User: How does my starting antibody Fv sit on its target, an XRE family transcriptional regulator from Chloroflexota?

Target: MNSHLRILIAQKELRERRRLSVRVIAEESGASRSAIERLMNNTIREVPLDDLARLCVWLDCQPGDILRLEPLPEEPAR

Starting design: VH: QITLKESGPTLVKPTQTLTLTCTFSGFSASDLNLKVSWIRQPPGKALEWLASIWGPDRKFNNPSLKSRLTVTKDTSKNQVVLTMTNMDPVDTATYYCARRMHNGHTKELREIWGQGTLVTVSS VL: DIQMTQSPSSLSTSVGDRVTITCRASQDIGALLAWYQQKPGKAPKLLIYAYDNLESGVASRFSGSGSGTDFTFTISSLQPEDVATYFCQQYSVLSWTFGQGTKLEIK

In silico complex, binder last:
């Protein structure tokens, strides 16, 4: 299982024309900073369901948009 | 069909606490993708956002109103409740609740408002 | 708080005309701007979010443009049912603030 959170954050940055630090993500979504960092780095093997839900509500997405079976592609330029 | 309806007192005396209820039809207060806001409009003036509650438990309050505001949900009654303390005549306004919905498949956004309720604050 | 200043405060024009309303934010809000329509005695109706995205079911004659601090709302061909007051709103920084409104009338 891979986390695609980094891709979704980059897309939101482009759409909203702003930068989203981990602190801003945590403040706006209410998800824990540690969960955000692990999901951004694709190093998490478990995720609290409430943190996942807070991110999904904030991103207007489904859990399956964040947690996917396919590996991450190369990071695009910003 | 999705509807929201505000209910509560129409007349409040200064210093009293206002409690307003937003009752939902066509969706549940327990929905994890819930996004509900309270907004007010003084007669002839601009809209002012008051508070929001997002699922599962994210709450936002207008910082200019400090601790006067409390927003909660009551899933058993399918309601969101706004409490505003220490009412003053300047708080006279029409109070609205609104829900924002995002369709995860189509990416369409919809926003549904209640009809509003006028609350007058006078001695 | 971010101040949102609309121009003009009122506007009177003819059916079929192009209408332009502007909104200026006191600081950069990126693309996080919405436009609302409000008719007398009614709740506001969201028309545009994220500066240029139409809400589902909103007529294609409505559009938005801009970014940063300067935003424009356009009605390409005014219809009689478009008589209303129009508001912008920023949702970048709490408190999420609204403009003072532009009252649109038909001559």
């Amino acid at each position: 299982m891979n986390s695609h959170l980094r891709i979704l954050i980059a897309q939101k940055e482009l759409r909203e024309r702003r930068r989203l630090s981990v602190r801003v993500i945590a403040e706006e979504s209410g998800a824990s900073r540690s969960a955000i960092e692990r999901l951004m780095n694709n190093t998490i093997r478990e995720v609290p369901l409430d943190d996942l839900a807070r991110l999904c509500v904030w991103l207007d997405c489904q859990p399956g948009d964040i947690l996917r079976l396919e590996p991450l592609p190369e990071e695009p330029a910003r | 069909q999705i509807t929201l309806k505000e209910s509560g007192p129409t007349l409040v005396k200064p210093t009293q606490t206002l409690t307003l209820t937003c009752t939902f039809s066509g969706f549940s207060a327990s929905d994890l993708n819930l996004k509900v806001s309270w907004i007010r409009q003084p007669p002839g003036k601009a809209l002012e956002w008051l508070a929001s509650i997002w699922g599962p438990d994210r709450k936002f309050n207008n910082p200019s109103l400090k601790s006067r505001l409390t927003v909660t949900k009551d899933t058993s009654k399918n309601q969101v409740v706004l409490t505003m303390t220490n009412m003053d005549p300047v708080d006279t306004a029409t109070y609205y609740c609104a829900r924002r919905m995002h369709n995860g498949h189509t990416k369409e956004l919809r926003e549904i408002w209640g009809q509003g309720t006028l609350v007058t604050v006078s001695s | 708080d971010i101040q949102m200043t609309q121009s003009p405060s009122s506007l009177s024009t003819s059916v079929g005309d192009r209408v332009t309303i502007t909104c200026r934010a006191s600081q950069d809000i990126g693309a996080l701007l919405a436009w609302y329509q409000q008719k007398p005695g009614k709740a506001p109706k969201l028309l545009i979010y994220a500066y240029d995205n139409l809400e589902s079911g909103v007529a294609s004659r409505f559009s938005g443009s801009g970014s940063g601090t300067d935003f424009t709302f356009t009605i390409s061909s005014l219809q009689p049912e478009d008589v209303a007051t129009y508001f912008c709103q920023q949702y970048s920084v709490l408190s999420w603030t609204f403009g003072q409104g532009t009252k649109l009338e038909i001559k």

Reply: With each chain numbered sequentially, heavy-chain Lys35 and Trp54 meet a patch formed by target Val57, Trp58 and Asp60. Heavy-chain Asp57 pairs with target Arg54, and heavy-chain Arg58 hydrogen-bonds to target Glu27's backbone. Light-chain Ala31, Leu32 and Tyr51 cover target Glu16 through Arg18.

All structures and binding changes here are computed predictions, not measurements.

User: Does lysine in place of light-chain Leu32 push affinity up or down?

Reply: Down, by prediction, so leucine stays. In CDR-L1 it rests against target Glu16 and Arg18. A positive charge may be unwelcome beside that arginine, but the variant has no reliable pose to confirm this.

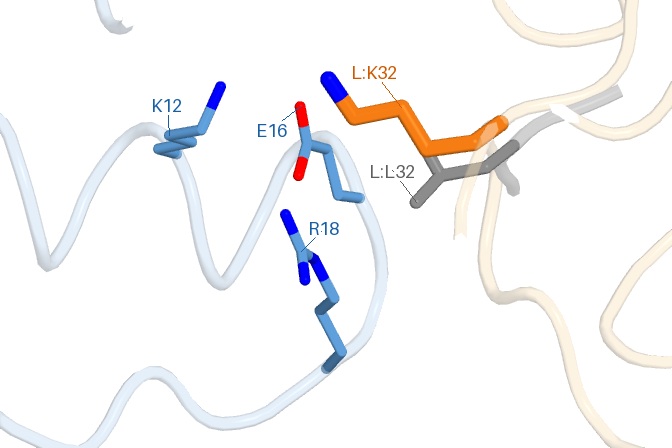
Lysine in place of light-chain Leu32, overlaid on the earlier pose near target Lys12, Glu16 and Arg18, with the old side chain gray, the new orange and the target blue. In every panel, a dashed line is a polar contact in that particular model; the text counts only contacts that most of the models share.

User: Does the design with aspartate in place of heavy-chain Asn33 bind more tightly than the baseline?

Reply: No, it is predicted to bind less tightly and is dropped. This CDR-H1 asparagine only grazes target Val57, and the aspartate design cannot be placed with confidence, so contacts leave the loss unexplained.

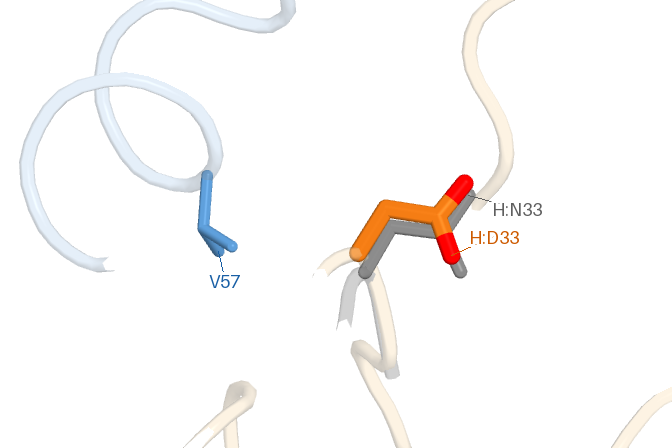
Aspartate in place of heavy-chain Asn33, beside target Val57.

User: Would I regret ordering phenylalanine in place of heavy-chain Gly104?

Reply: No, predicted binding improves, making this the baseline. Glycine has no lasting target contact, whereas the ring reaches from CDR-H3 to target Leu8, Asp60, Cys61 and Asp65, probably burying surface that glycine leaves open.

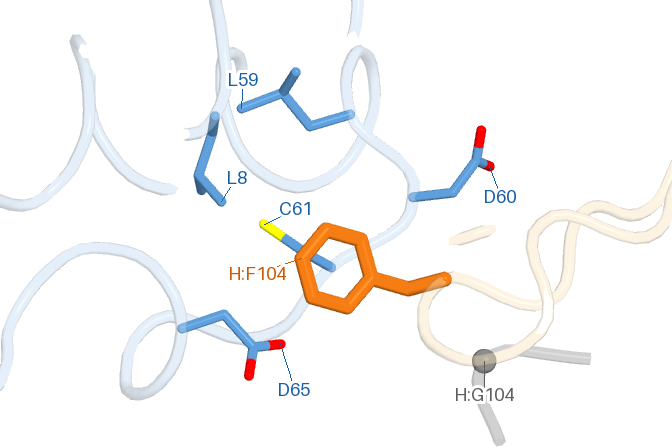
Phenylalanine in place of heavy-chain Gly104, with the old binder overlaid on the new pose, near target Leu8, Asp60, Cys61 and Asp65.

User: Should arginine in place of heavy-chain Lys35 go into affinity maturation?

Reply: No, it is expected to undermine binding. The CDR-H1 lysine lies against target Val57, hydrogen-bonds to its backbone and forms a salt bridge with target Asp60. Arginine keeps only the hydrogen bond, and heavy-chain Trp54, Arg58 and Phe104 lose contacts too. Its broader tip apparently fits poorly despite the same charge.

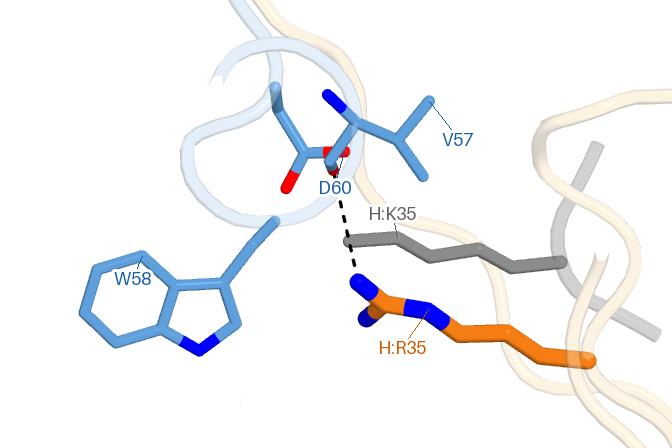
Arginine in place of heavy-chain Lys35, near target Val57, Trp58 and Asp60.

User: Which way does arginine in place of heavy-chain His102 move affinity?

Reply: Neither direction, the prediction suggests, so histidine stays. Both CDR-H3 side chains touch target Asp60, and arginine adds a salt bridge. Among other shifts, heavy-chain Phe104 loses target Leu8 and Asp65, which may offset that gain.

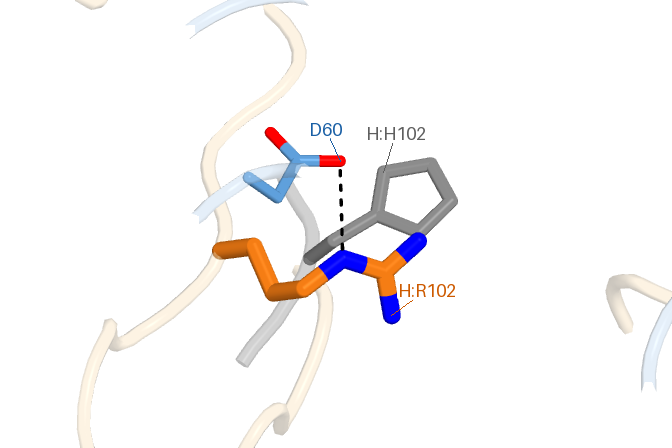
Arginine in place of heavy-chain His102, beside target Asp60.

User: Does leucine in place of heavy-chain Pro56 give tighter binding than the baseline?

Reply: Yes, modelled binding is tighter, and the swap is kept. In the baseline, this CDR-H2 proline just brushes target Val57. Leucine nestles against target Ala53, Arg54 and Val57, and its backbone hydrogen-bonds to that arginine. A larger nonpolar side chain and a freer backbone may both help.

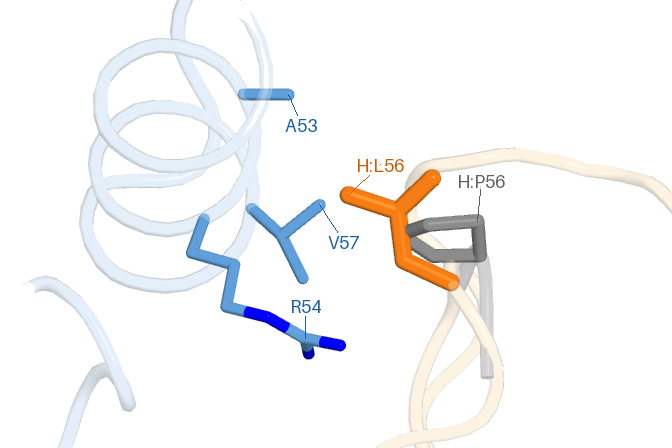
Leucine in place of heavy-chain Pro56, near target Ala53, Arg54 and Val57.

User: Is proline in place of heavy-chain Arg58 a swap I'd regret?

Reply: Probably, as predicted binding gets far worse. The CDR-H2 arginine hydrogen-bonds to the backbone of target Glu27 and Ser29 and lies against target Gly30 and Arg54, despite the latter's like charge. Proline cannot donate those bonds and only skims target Arg54. Arginine stays.

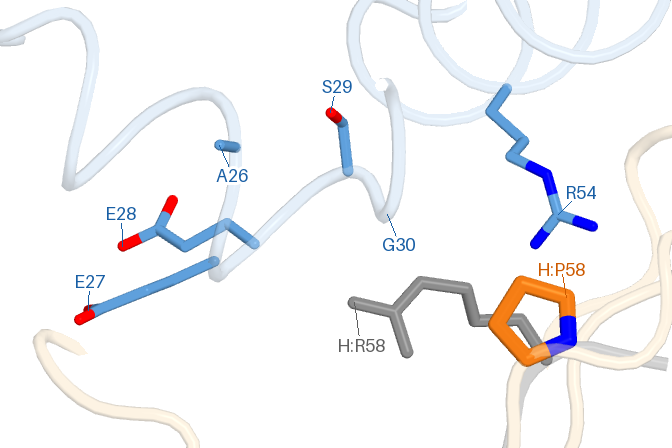
Proline in place of heavy-chain Arg58, near target Glu27, Ser29, Gly30 and Arg54.

User: Should tryptophan in place of heavy-chain Arg58, with alanine in place of light-chain Leu94, go forward?

Reply: No, together they sharply weaken computed binding. Tryptophan touches target Ser29 and Gly30, trading arginine's hydrogen bonds for one to target Glu28's backbone. In CDR-L3, alanine loses leucine's contact with that glutamate. Neither swap can be blamed separately.

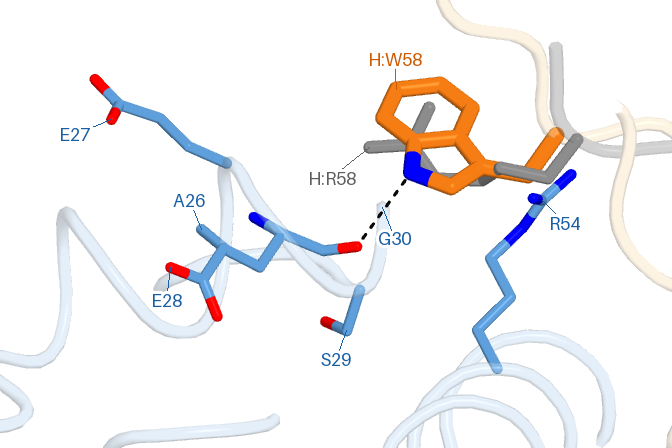
Tryptophan in place of heavy-chain Arg58, near target Glu27 through Gly30 and Arg54.

User: Does isoleucine in place of heavy-chain Phe104 raise or lower affinity?

Reply: It lowers predicted affinity, so phenylalanine stays. Isoleucine keeps target Asp60 and Cys61 but misses Leu8 and Asp65, while heavy-chain Leu56 and light-chain Leu94 also lose contacts. In this baseline, the ring's reach seems useful.

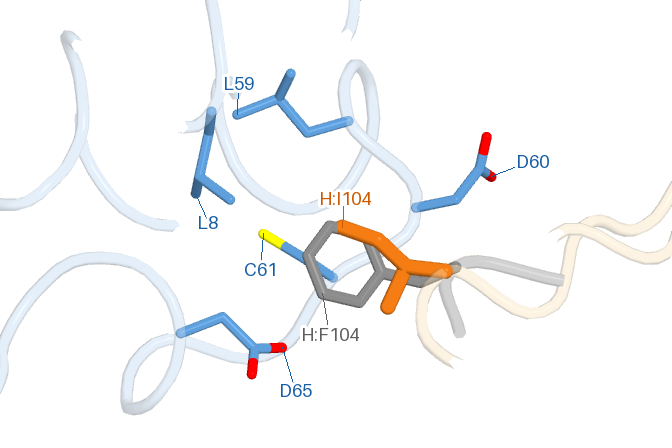
Isoleucine in place of heavy-chain Phe104, near target Leu8, Asp60, Cys61 and Asp65.

User: Is binding tighter with leucine in place of heavy-chain Trp54?

Reply: No, it is modelled as far weaker, and the baseline stands. The CDR-H2 tryptophan covers target Val57 and Trp58, while leucine finds no stable contact. Heavy-chain Lys35 also loses its bonds to target Val57 and Asp60, suggesting that the large ring helps seat it.

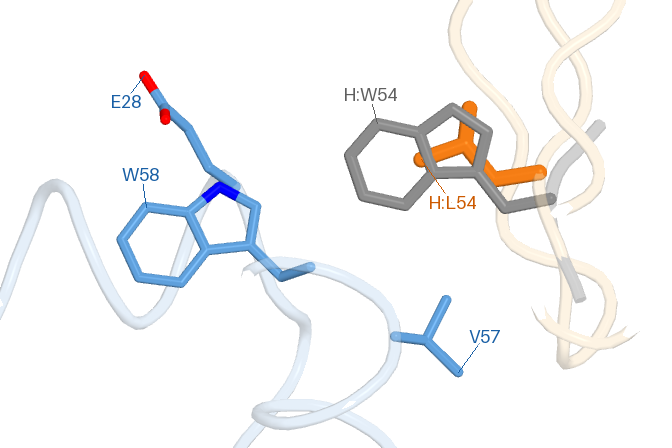
Leucine in place of heavy-chain Trp54, near target Glu28, Val57 and Trp58.

User: Would I regret combining tyrosine in place of heavy-chain Trp54 with isoleucine in place of heavy-chain Phe104?

Reply: Probably, since expected binding falls steeply, and the pair is dropped. Tyrosine, though aromatic, loses target Val57 and Trp58. Isoleucine gains target Gln62 but again misses Leu8 and Asp65. Its milder effect alone suggests that tyrosine adds to the damage.

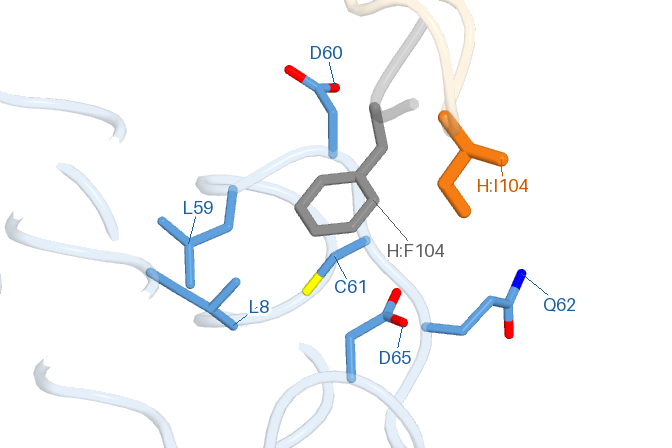
Isoleucine in place of heavy-chain Phe104, near target Leu8, Asp60, Cys61, Gln62 and Asp65.

User: Does leucine in place of heavy-chain Lys35 belong in the maturation round?

Reply: No, it severely undermines predicted binding. Leucine cannot supply lysine's salt bridge to target Asp60 or its hydrogen bonds to the backbone of target Val57 and Trp58. That is a plausible cause, though this design yields no trustworthy pose.

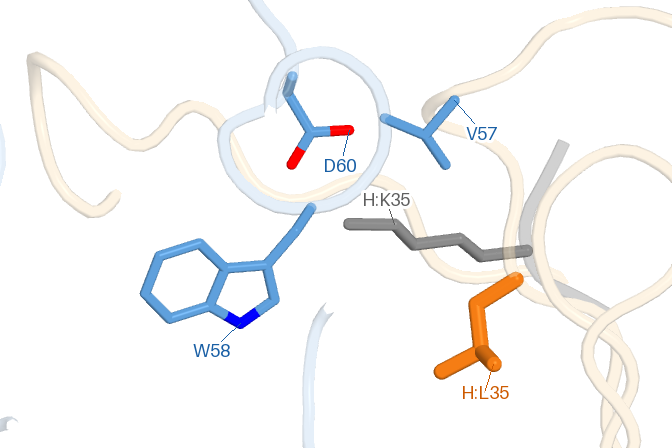
Leucine in place of heavy-chain Lys35, overlaid on the earlier pose near target Val57, Trp58 and Asp60.

User: Does glutamine in place of heavy-chain Arg58 send affinity up or down?

Reply: Down in the prediction, so arginine remains. Glutamine retains the bond to target Ser29's backbone and contact with target Arg54, but loses target Glu27 and Gly30. Arginine's reach and extra hydrogen-bond donors seem to outweigh any repulsion from target Arg54.

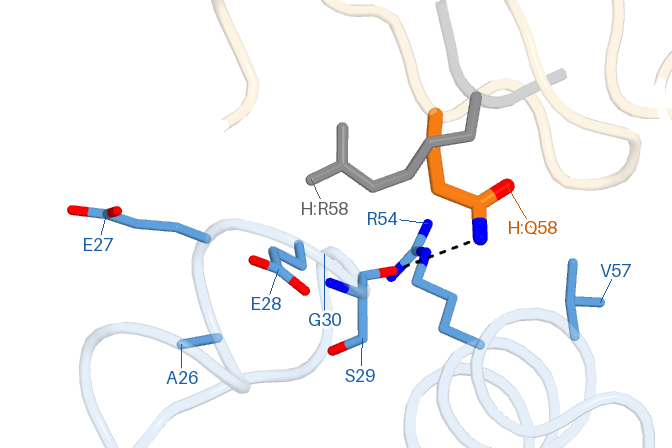
Glutamine in place of heavy-chain Arg58, near target Glu27, Ser29, Gly30 and Arg54.

User: Does the design with phenylalanine in place of heavy-chain His102 hold on more tightly?

Reply: Yes, it is predicted to, and becomes the baseline. Phenylalanine keeps the contact with target Asp60 and adds target Arg15. Arginine's long chain and flat charged end can both suit an aromatic ring, which may explain the gain.

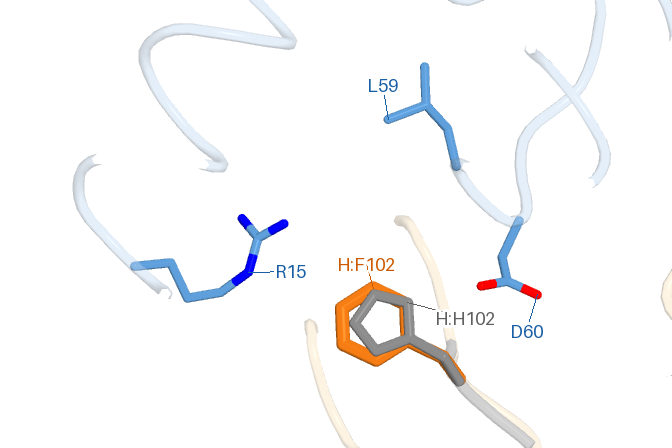
Phenylalanine in place of heavy-chain His102, near target Arg15, Leu59 and Asp60.

User: Would I regret ordering leucine in place of heavy-chain Asn33 plus proline in place of light-chain Val93?

Reply: No, computed binding improves, and both carry forward. Neither old residue steadily touches the target. Leucine now meets target Val57 and Asp60, and the CDR-L3 proline meets target Glu28. Other contacts shift both ways. Added packing probably helps, but neither swap can take the credit alone.

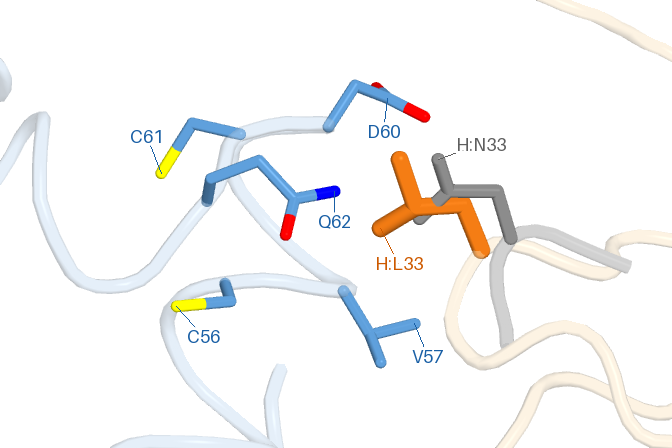
Leucine in place of heavy-chain Asn33, near target Val57 and Asp60.

User: Should aspartate in place of heavy-chain Lys107 go into maturation?

Reply: It is optional, as predicted binding is about the same, and the baseline keeps lysine. This CDR-H3 swap turns a like-charge contact with target Arg15 into a salt bridge. The contacts don't explain why that brings no clear benefit.

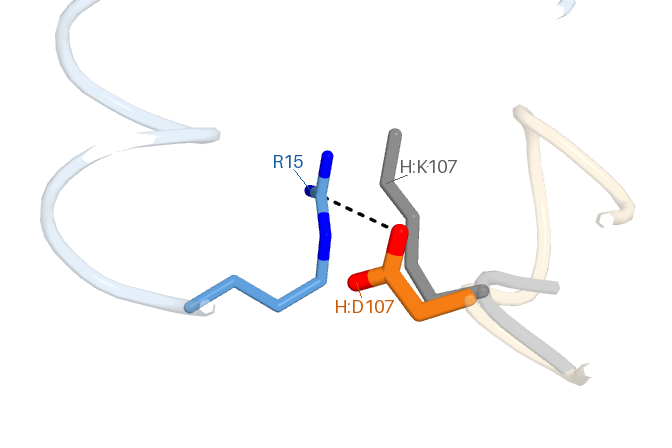
Aspartate in place of heavy-chain Lys107, beside target Arg15.

User: Which way does affinity go with isoleucine in place of heavy-chain Phe104 and asparagine in place of heavy-chain Lys107?

Reply: Neither way, it seems from the prediction, so the baseline holds. Isoleucine again misses target Leu8 and Asp65, asparagine removes the positive charge beside target Arg15 while scarcely reaching it, and heavy-chain His105 gains a hydrogen bond to target Asp65. These changes may balance out. The baseline has changed since isoleucine alone, so asparagine is not necessarily what compensates.

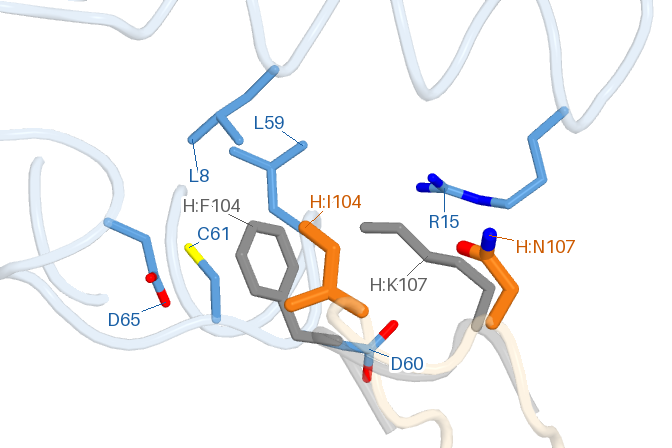
Isoleucine in place of heavy-chain Phe104 and asparagine in place of heavy-chain Lys107, near target Leu8, Arg15, Asp60, Cys61 and Asp65.

User: Which design is best overall, and what does this target want?

Reply: The best carries heavy-chain Leu33, Leu56, Phe102 and Phe104 with light-chain Pro93. It is predicted to bind far better than the start, with a confidently modelled interface.

Its sequence: VH: QITLKESGPTLVKPTQTLTLTCTFSGFSASDLLLKVSWIRQPPGKALEWLASIWGLDRKFNNPSLKSRLTVTKDTSKNQVVLTMTNMDPVDTATYYCARRMFNFHTKELREIWGQGTLVTVSS VL: DIQMTQSPSSLSTSVGDRVTITCRASQDIGALLAWYQQKPGKAPKLLIYAYDNLESGVASRFSGSGSGTDFTFTISSLQPEDVATYFCQQYSPLSWTFGQGTKLEIK

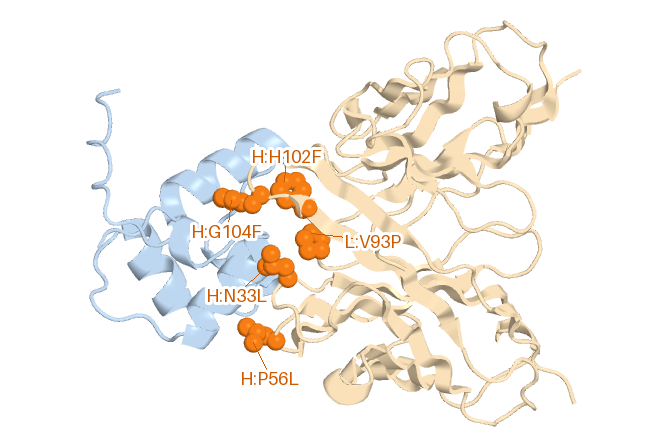
The final complex, with the target pale blue, the binder pale orange and side chains that differ from the start as orange spheres.

The predictions favor three heavy-chain anchors: Lys35 bonding to target Val57 and Asp60, Trp54 covering target Val57 and Trp58, and Arg58 donating hydrogen bonds to the target backbone around Glu27. Around them, they favor nonpolar bulk: heavy-chain Leu56 against target Ala53 and Arg54, heavy-chain Phe102 against target Arg15, and heavy-chain Phe104 reaching target Leu8 and Asp65, although isoleucine is tolerated there in one combination. Heavy-chain Leu33 and light-chain Pro93 help as a pair, while light-chain Ala31, Leu32 and Tyr51 hold target Glu16 through Arg18.

They disfavor replacing the anchors, even with similar residues, as well as lysine at light-chain position 32 and aspartate at heavy-chain position 33. New salt bridges bring no clear predicted gain, so even beside this target's charged residues, broader packing looks the better choice.